Engineer: A glutamate on one of the target's helices sits among several nanobody side chains. The target is a Flavobacterium lipoprotein, possibly one domain of it: MIDKIKTLINCVLLITLFSSCNNGILQDSEIKEAKVIIVKSGDKNLYASLCIYYYEKGEYESTLPYSLVMAYKYNDRDAYYNIYRTMIQINNGGEFNYETIKKLDKTSKEFALQNLIKSANLGCNSAKNELEKYHLEGTLKK

The starting nanobody is: DVQLQASGGGSVQAGGSLRLSCVASQNILSFRSMGWYRQVPGSQRERVALIIKDLLFYAGSVEGRFTISRDNAKNSIYLQMNNLKPEDSAVYYCRAKGKRTYWGQGTQVTVSS

Computed backbone of the complex, before any changes:
Amino acid sequence: MIDKIKTLINCVLLITLFSSCNNGILQDSEIKEAKVIIVKSGDKNLYASLCIYYYEKGEYESTLPYSLVMAYKYNDRDAYYNIYRTMIQINNGGEFNYETIKKLDKTSKEFALQNLIKSANLGCNSAKNELEKYHLEGTLKK
Amino acid sequence: DVQLQASGGGSVQAGGSLRLSCVASQNILSFRSMGWYRQVPGSQRERVALIIKDLLFYAGSVEGRFTISRDNAKNSIYLQMNNLKPEDSAVYYCRAKGKRTYWGQGTQVTVSS
């Protein structure tokens, strides 16, 4: 009993301290630990911070493994959108333009749109707005 | 050498609106990221809204109520804050990131019940 309480207190203290120190700007020294926590717990705020870290370095594709984990293990709304966006960016020199979908092969196009639709069905407004550009808003909430 | 001038803070009642502005002394297209952070005394600065290239990001607590925008011709970014709550009271800082990080002086937002 005492050991379980002591362990719980330590876990709560560590989570609280890490969360309090995480102002949305991850330092290089924190990235390895952040990745472990994201994969093991699906921490949404830490995932967002990791994405911003990579986006600000222009390394948008480095987010993809963690977006896949967050989407398919933890059903994270924004991660589904990020998968879609990253697939577009990879095929357009890093720039995001919905018309790039024409460059994707059939399987890649279907996977990108599947993630976009899933994100929109979970309430992501950016995903809903993107679907309108494809005239696919009729597929929502099915 | 980069200067960021934030303005538009003030006092409003809950449910009110404010619009923050941040004017940069250099071409804002040279920055990969620009956006807004806020700080309550005794806490670290927290992310509110960012523009990173074409990506818009909002903290969950402000999504649907706040809108970030950019005017490249005026070297400015803006934060439209609607349906303000007392929890939004803070000093708001403009941030720009290229190779280095630059911060504005901050503008106070106070929301009374």

Analyst: That is the target's Glu56, on the same helix as its Ile52 and Tyr55. Numbering is sequential along each chain, with no antibody scheme. Every structure and outcome here is computed, with no affinity measurements behind it.

Engineer: What if arginine 32 goes to serine in CDR1, and leucine 50 to alanine in CDR2?

Analyst: Predicted binding is weaker. The binder's Arg32 lies against the target's Glu56 and Lys57 and hydrogen-bonds to the Glu56 backbone, whereas serine only grazes Glu56. Ala50 loses leucine's contact with the target's Ile52. Either shortening could be responsible.

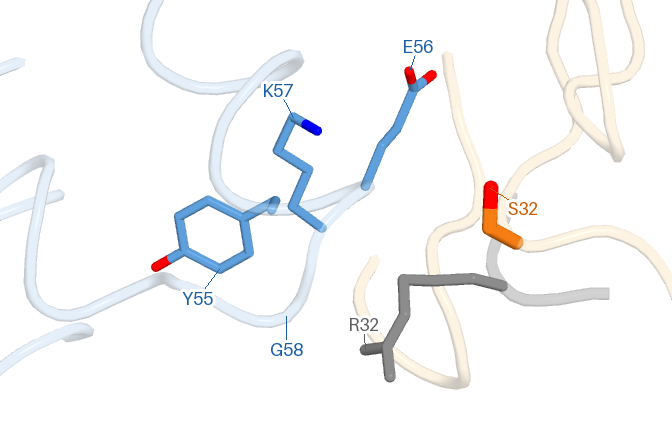
Arginine 32 to serine near the target's Glu56 and Lys57, with the old side chain gray, the new one orange and target residues blue. These views use one predicted model apiece and draw its polar contacts as dashes; the text goes by what most predictions agree on, which may be fewer bonds.

Engineer: How about arginine 95 to isoleucine, in CDR3?

Analyst: Predicted binding holds level, so the start remains the running best. Isoleucine gives up a salt bridge to the target's Glu56 and most of the contact with its Ile25. New framework contacts with the target's Ser20 and Asn23 may compensate.

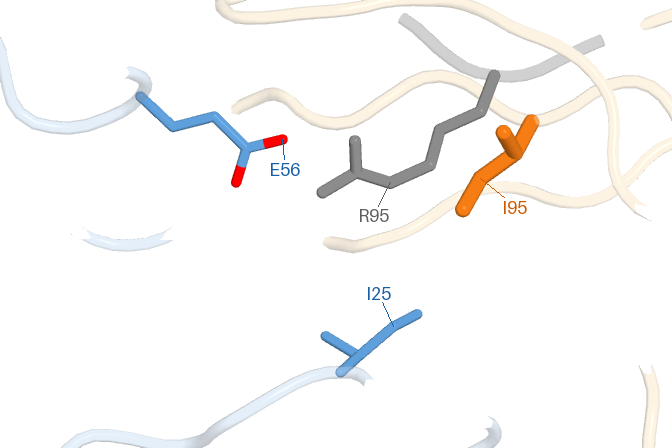
Arginine 95 to isoleucine, with the target's Ile25 and Glu56.

Engineer: And aspartate 54 to proline, in CDR2?

Analyst: It underperforms in silico. Proline removes a like-charge pairing with the target's Glu95 and touches its Phe96, though the binder's Lys53 loses its salt bridge to Glu95. The contacts give no clear explanation; proline's rigid backbone may suit this loop poorly.

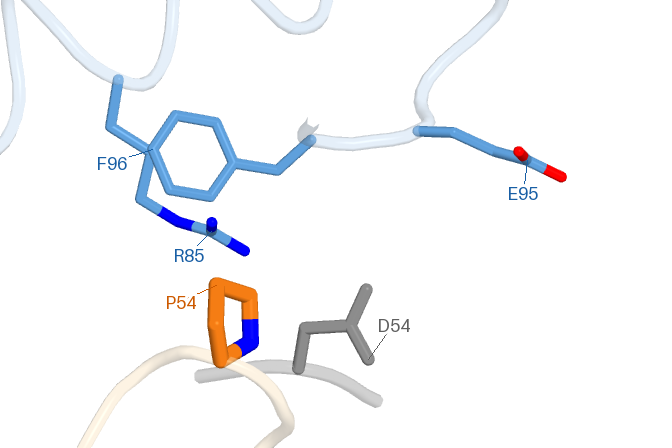
Aspartate 54 to proline, with the target's Arg85, Glu95 and Phe96.

Engineer: What about serine 33 to arginine in CDR1, with isoleucine 52 to methionine in CDR2?

Analyst: A large predicted loss, with no reliable binding arrangement to inspect. In the running best, Ser33 hydrogen-bonds to the target's Glu56, and the binder's Ile52 rests on the target's Ile52, Tyr55 and Glu56. Longer side chains may not fit, but either change could be at fault.

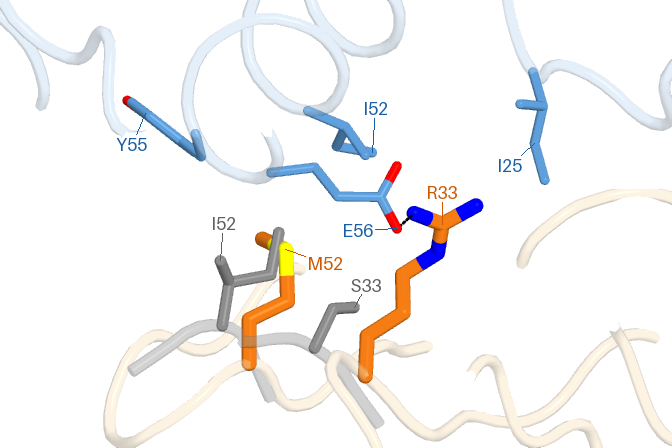
Serine 33 to arginine and isoleucine 52 to methionine, with the target's Ile52, Tyr55 and Glu56.

Engineer: Suppose leucine 29 goes to serine in CDR1, and leucine 55 to arginine in CDR2?

Analyst: This candidate is expected to be a stronger binder and becomes the running best. Position 29 has no lasting target contact either way. Leu55 lies against the target's Tyr55 and Arg85; arginine stays on Arg85, despite their like charges, and hydrogen-bonds to Tyr55 and Asn82. Neither change can be credited alone.

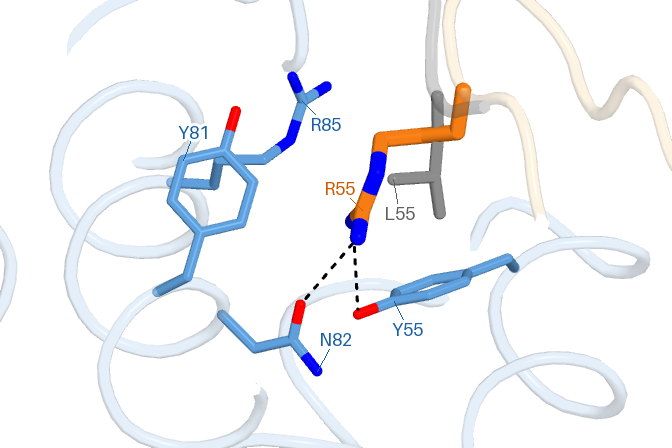
Leucine 55 to arginine, with the target's Tyr55, Asn82 and Arg85.

Engineer: From there, arginine 55 to isoleucine?

Analyst: No real predicted difference, so arginine stays. Isoleucine drops the hydrogen bonds and the charge repulsion, and nestles against the target's Tyr55 and Arg85. Nonpolar contact apparently serves about as well.

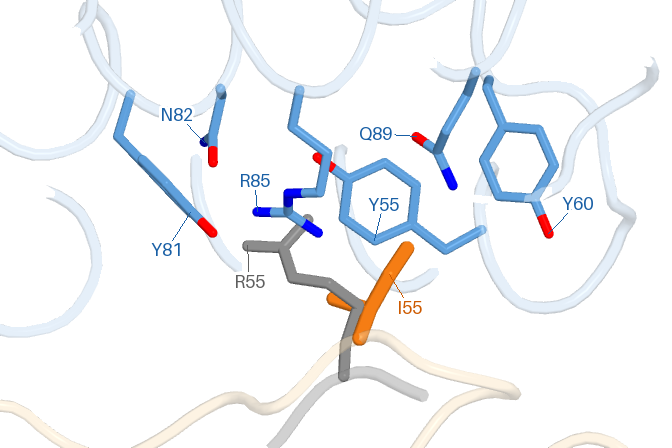
Arginine 55 to isoleucine, with the target's Tyr55, Asn82 and Arg85.

Engineer: What do arginine 32 to isoleucine and serine 33 to aspartate do?

Analyst: Predicted binding is much weaker. Ile32 loses touch with the target's Glu56, and Asp33 replaces a hydrogen bond to that glutamate with a nearby negative charge. Repulsion is a plausible cause, though the changes aren't separated.

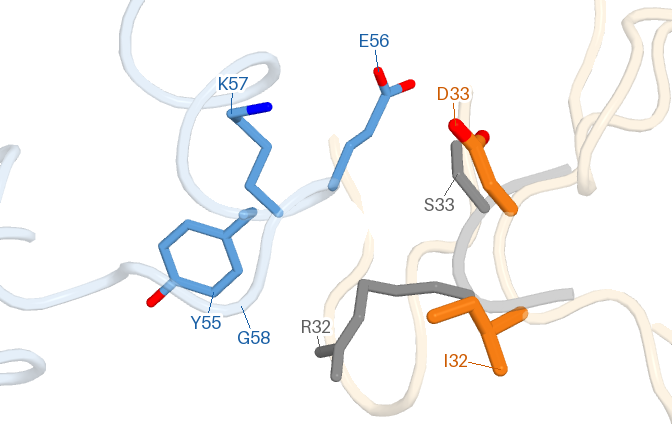
Arginine 32 to isoleucine and serine 33 to aspartate, with the target's Glu56 and Lys57.

Engineer: And aspartate 54 to tyrosine?

Analyst: It performs about equally in silico and isn't kept. In the running best, the binder's Asp54 forms a salt bridge with the target's Arg85, while tyrosine finds no stable partner. That bridge seems dispensable.

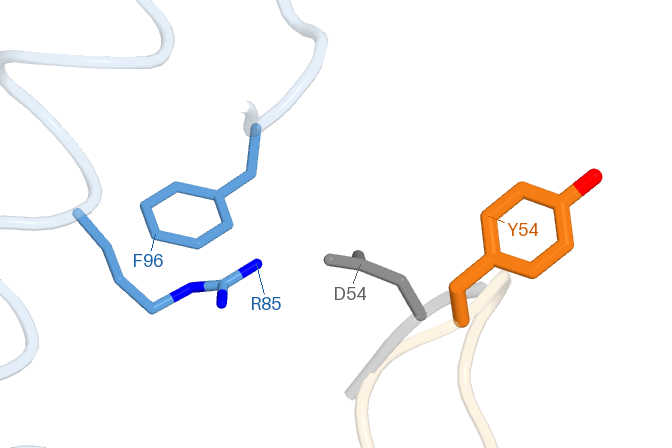
Aspartate 54 to tyrosine, with the target's Arg85 and Phe96.

Engineer: How does lysine 97 to glutamine fare, in CDR3?

Analyst: Predicted binding is essentially unchanged, and lysine stays. Both side chains lean on the target's Glu56, so the positive charge seems unnecessary in this design.

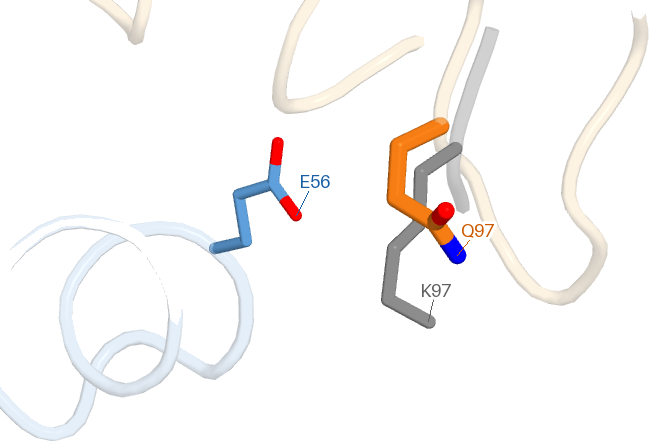
Lysine 97 to glutamine, with the target's Glu56.

Engineer: What about arginine 55 to asparagine with phenylalanine 57 to leucine, both in CDR2?

Analyst: The pair gives a predicted loss. Asn55 touches the target's Tyr55 and hydrogen-bonds to its Arg85, replacing arginine's bonds to Tyr55 and Asn82. Leu57 meets that tyrosine as phenylalanine does. Smaller side chains may cover the surface less well, but the contacts don't settle it.

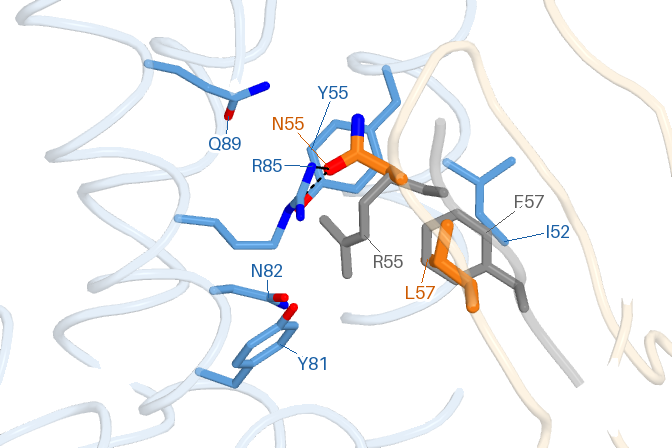
Arginine 55 to asparagine and phenylalanine 57 to leucine, with the target's Tyr55, Asn82 and Arg85.

Engineer: And arginine 55 to aspartate?

Analyst: The candidate is expected to be a weaker binder. Aspartate gains a salt bridge to the target's Arg85 and a hydrogen bond to its Gln89, but leaves Tyr55 and Asn82, and the binder's Lys53 and Asp54 lose their salt bridges. Leucine, isoleucine and arginine all reach the target's Tyr55, which may matter more than matching charges.

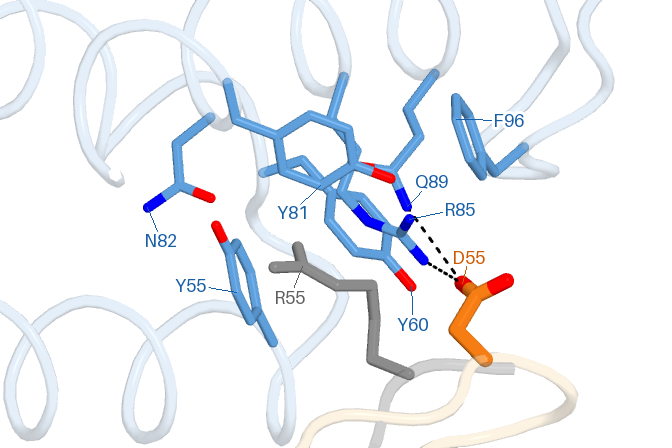
Arginine 55 to aspartate, with the target's Tyr55, Arg85 and Gln89.

Engineer: What does arginine 95 to isoleucine do in the current running best?

Analyst: It outperforms in silico and is carried forward. The salt bridge to the target's Glu56 again disappears, and isoleucine only brushes Ile25. In the framework, Arg45 now meets the target's Asn23, and Glu63 hydrogen-bonds to its Asn125. Since this change was neutral earlier, the benefit seems indirect and dependent on the surrounding sequence.

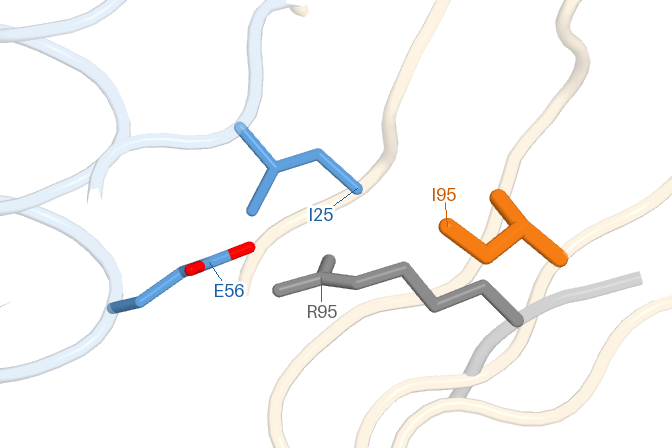
Arginine 95 to isoleucine, with the target's Ile25 and Glu56.

Engineer: How about leucine 50 to valine?

Analyst: A predicted gain, making this the running best. Valine keeps leucine's contact with the target's Ile52, and the binder's Phe57 now reaches the target's Cys51. A compact side chain may let the surfaces settle closer, provided it still touches Ile52, which alanine did not.

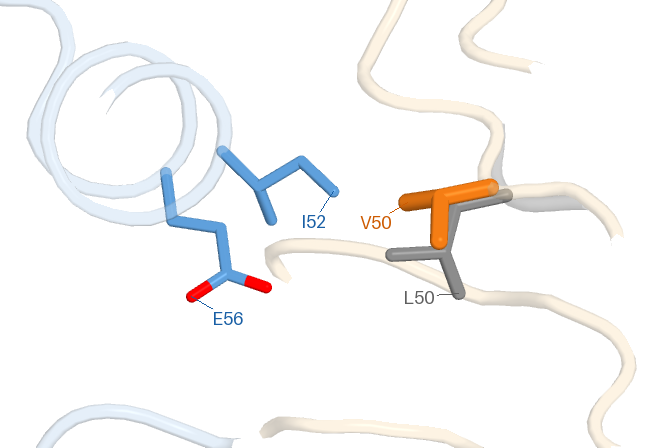
Leucine 50 to valine, with the target's Ile52 and Glu56.

Engineer: Suppose arginine 32 goes to glycine and lysine 97 to tyrosine?

Analyst: It underperforms badly in silico. Gly32 loses arginine's faint contact with the target's Glu56. Tyr97 still lies against the target's Ile25 and Glu56, but cannot make the salt bridge that Lys97 now forms with Glu56. That bridge may matter more with Arg95 gone, or glycine may loosen CDR1.

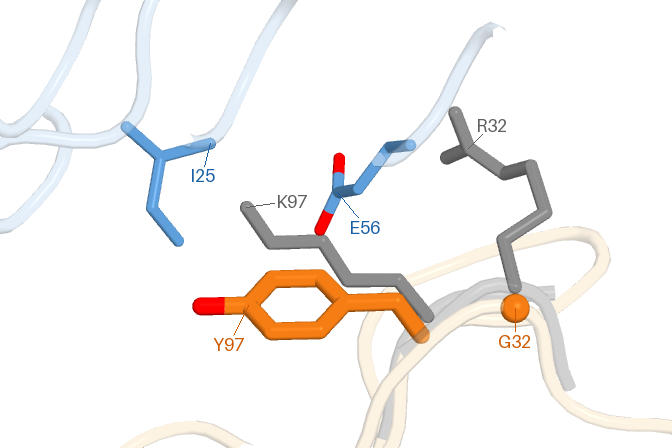
Arginine 32 to glycine and lysine 97 to tyrosine, with the target's Ile25 and Glu56.

Engineer: And phenylalanine 57 to serine?

Analyst: Predicted binding is far weaker. The ring spans the target's Cys51, Ile52 and Tyr55, while serine reaches only Ile52. The framework's Arg47 also loses its hold on the target's Ser49 and Ile52. A small polar group probably leaves this hydrophobic patch poorly covered.

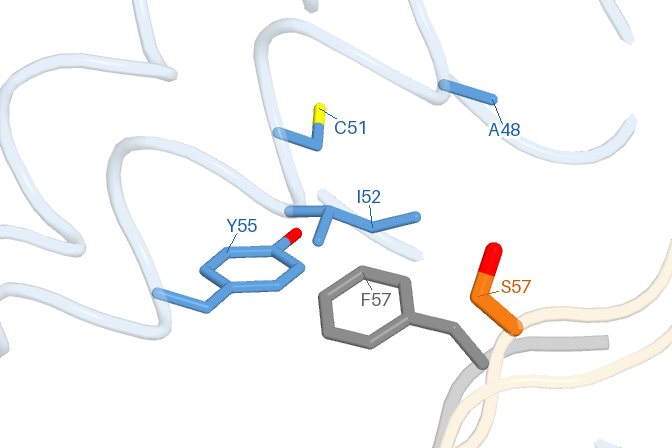
Phenylalanine 57 to serine, with the target's Cys51, Ile52 and Tyr55.

Engineer: What about arginine 32 to serine with phenylalanine 57 to tyrosine?

Analyst: That brings a large predicted loss. Ser32 does contact the target's Glu56. Tyr57 keeps the target's Ile52 but trades Cys51 and Tyr55 for Ala48, and the binder's Glu63 loses hydrogen bonds to the target's Asn125 and Ser126. The hydroxyl may displace the ring, though Ser32 could contribute.

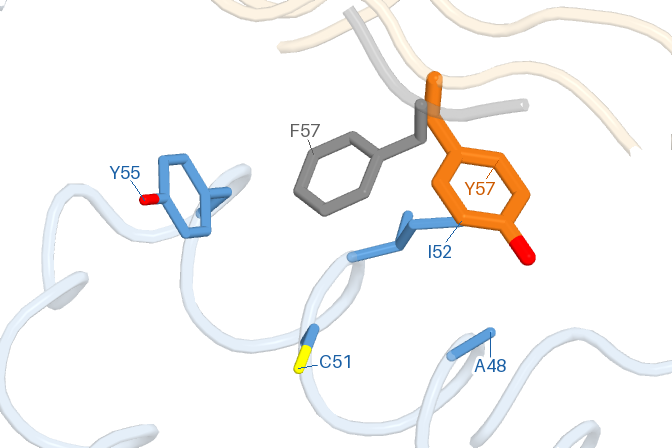
Phenylalanine 57 to tyrosine, with the target's Ala48, Cys51, Ile52 and Tyr55.

Engineer: And phenylalanine 57 to leucine by itself?

Analyst: It is expected to be a weaker binder. Leucine retains the target's Ile52 and Tyr55 but misses Cys51, and the binder's Val50 slips off Ile52. Its smaller predicted loss than serine's suggests that hydrophobicity helps, while phenylalanine's shape fits better.

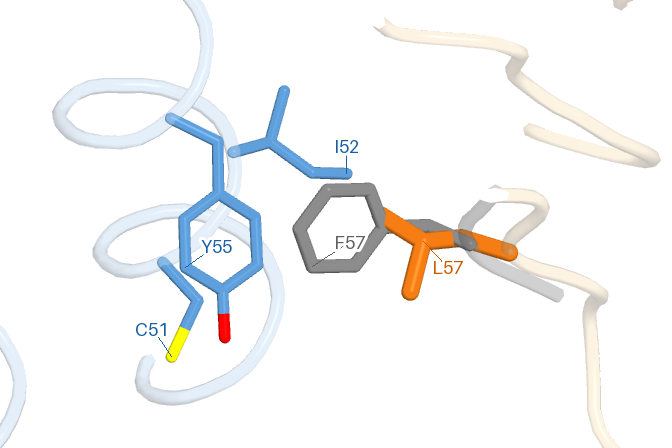
Phenylalanine 57 to leucine, with the target's Cys51, Ile52 and Tyr55.

Engineer: Which design comes out best overall?

Analyst: The one carrying leucine 29 to serine, leucine 50 to valine, leucine 55 to arginine and arginine 95 to isoleucine. Its modelled interface is confident, and predicted binding is much stronger than at the start. Its sequence is: DVQLQASGGGSVQAGGSLRLSCVASQNISSFRSMGWYRQVPGSQRERVAVIIKDRLFYAGSVEGRFTISRDNAKNSIYLQMNNLKPEDSAVYYCIAKGKRTYWGQGTQVTVSS

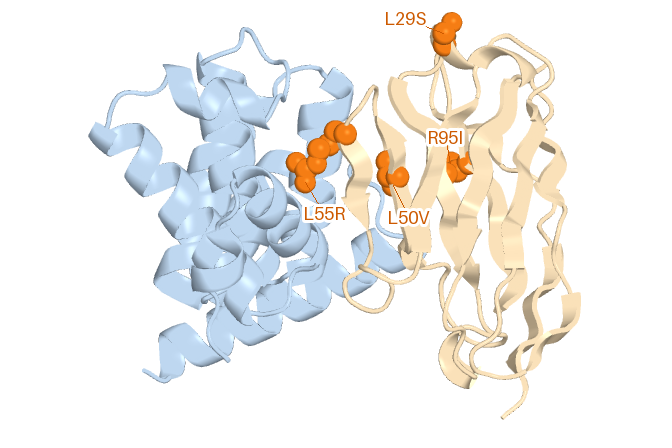
The final complex, target pale blue and binder pale orange, with side chains that differ from the start as orange spheres.

Engineer: What does this target want from a binder?

Analyst: The predictions favor hydrophobic cover over the target's Cys51, Ile52 and Tyr55, supplied by the binder's Phe57, Val50 and Ile52. At binder position 55, they favor arginine or isoleucine, reaching the target's Tyr55 and Arg85. Around the target's Glu56, the best design has a small hydrogen-bond donor, Ser33, and a positive partner, Lys97, while position 95 needs no charge. In the framework, Tyr37, Gln44 and Arg45 meet the target's Ser20 to Ile25 stretch, Arg47 meets its Ser49 and Ile52, and Glu63 hydrogen-bonds to its Asn125 and Ser126, though none of these is varied.

The predictions disfavor proline at binder position 54, aspartate at 55, and serine or leucine at 57. From paired changes only, they also caution against replacing Arg32, putting a charge at 33, lengthening 52, shrinking 50 to alanine, or placing tyrosine at 57 or 97.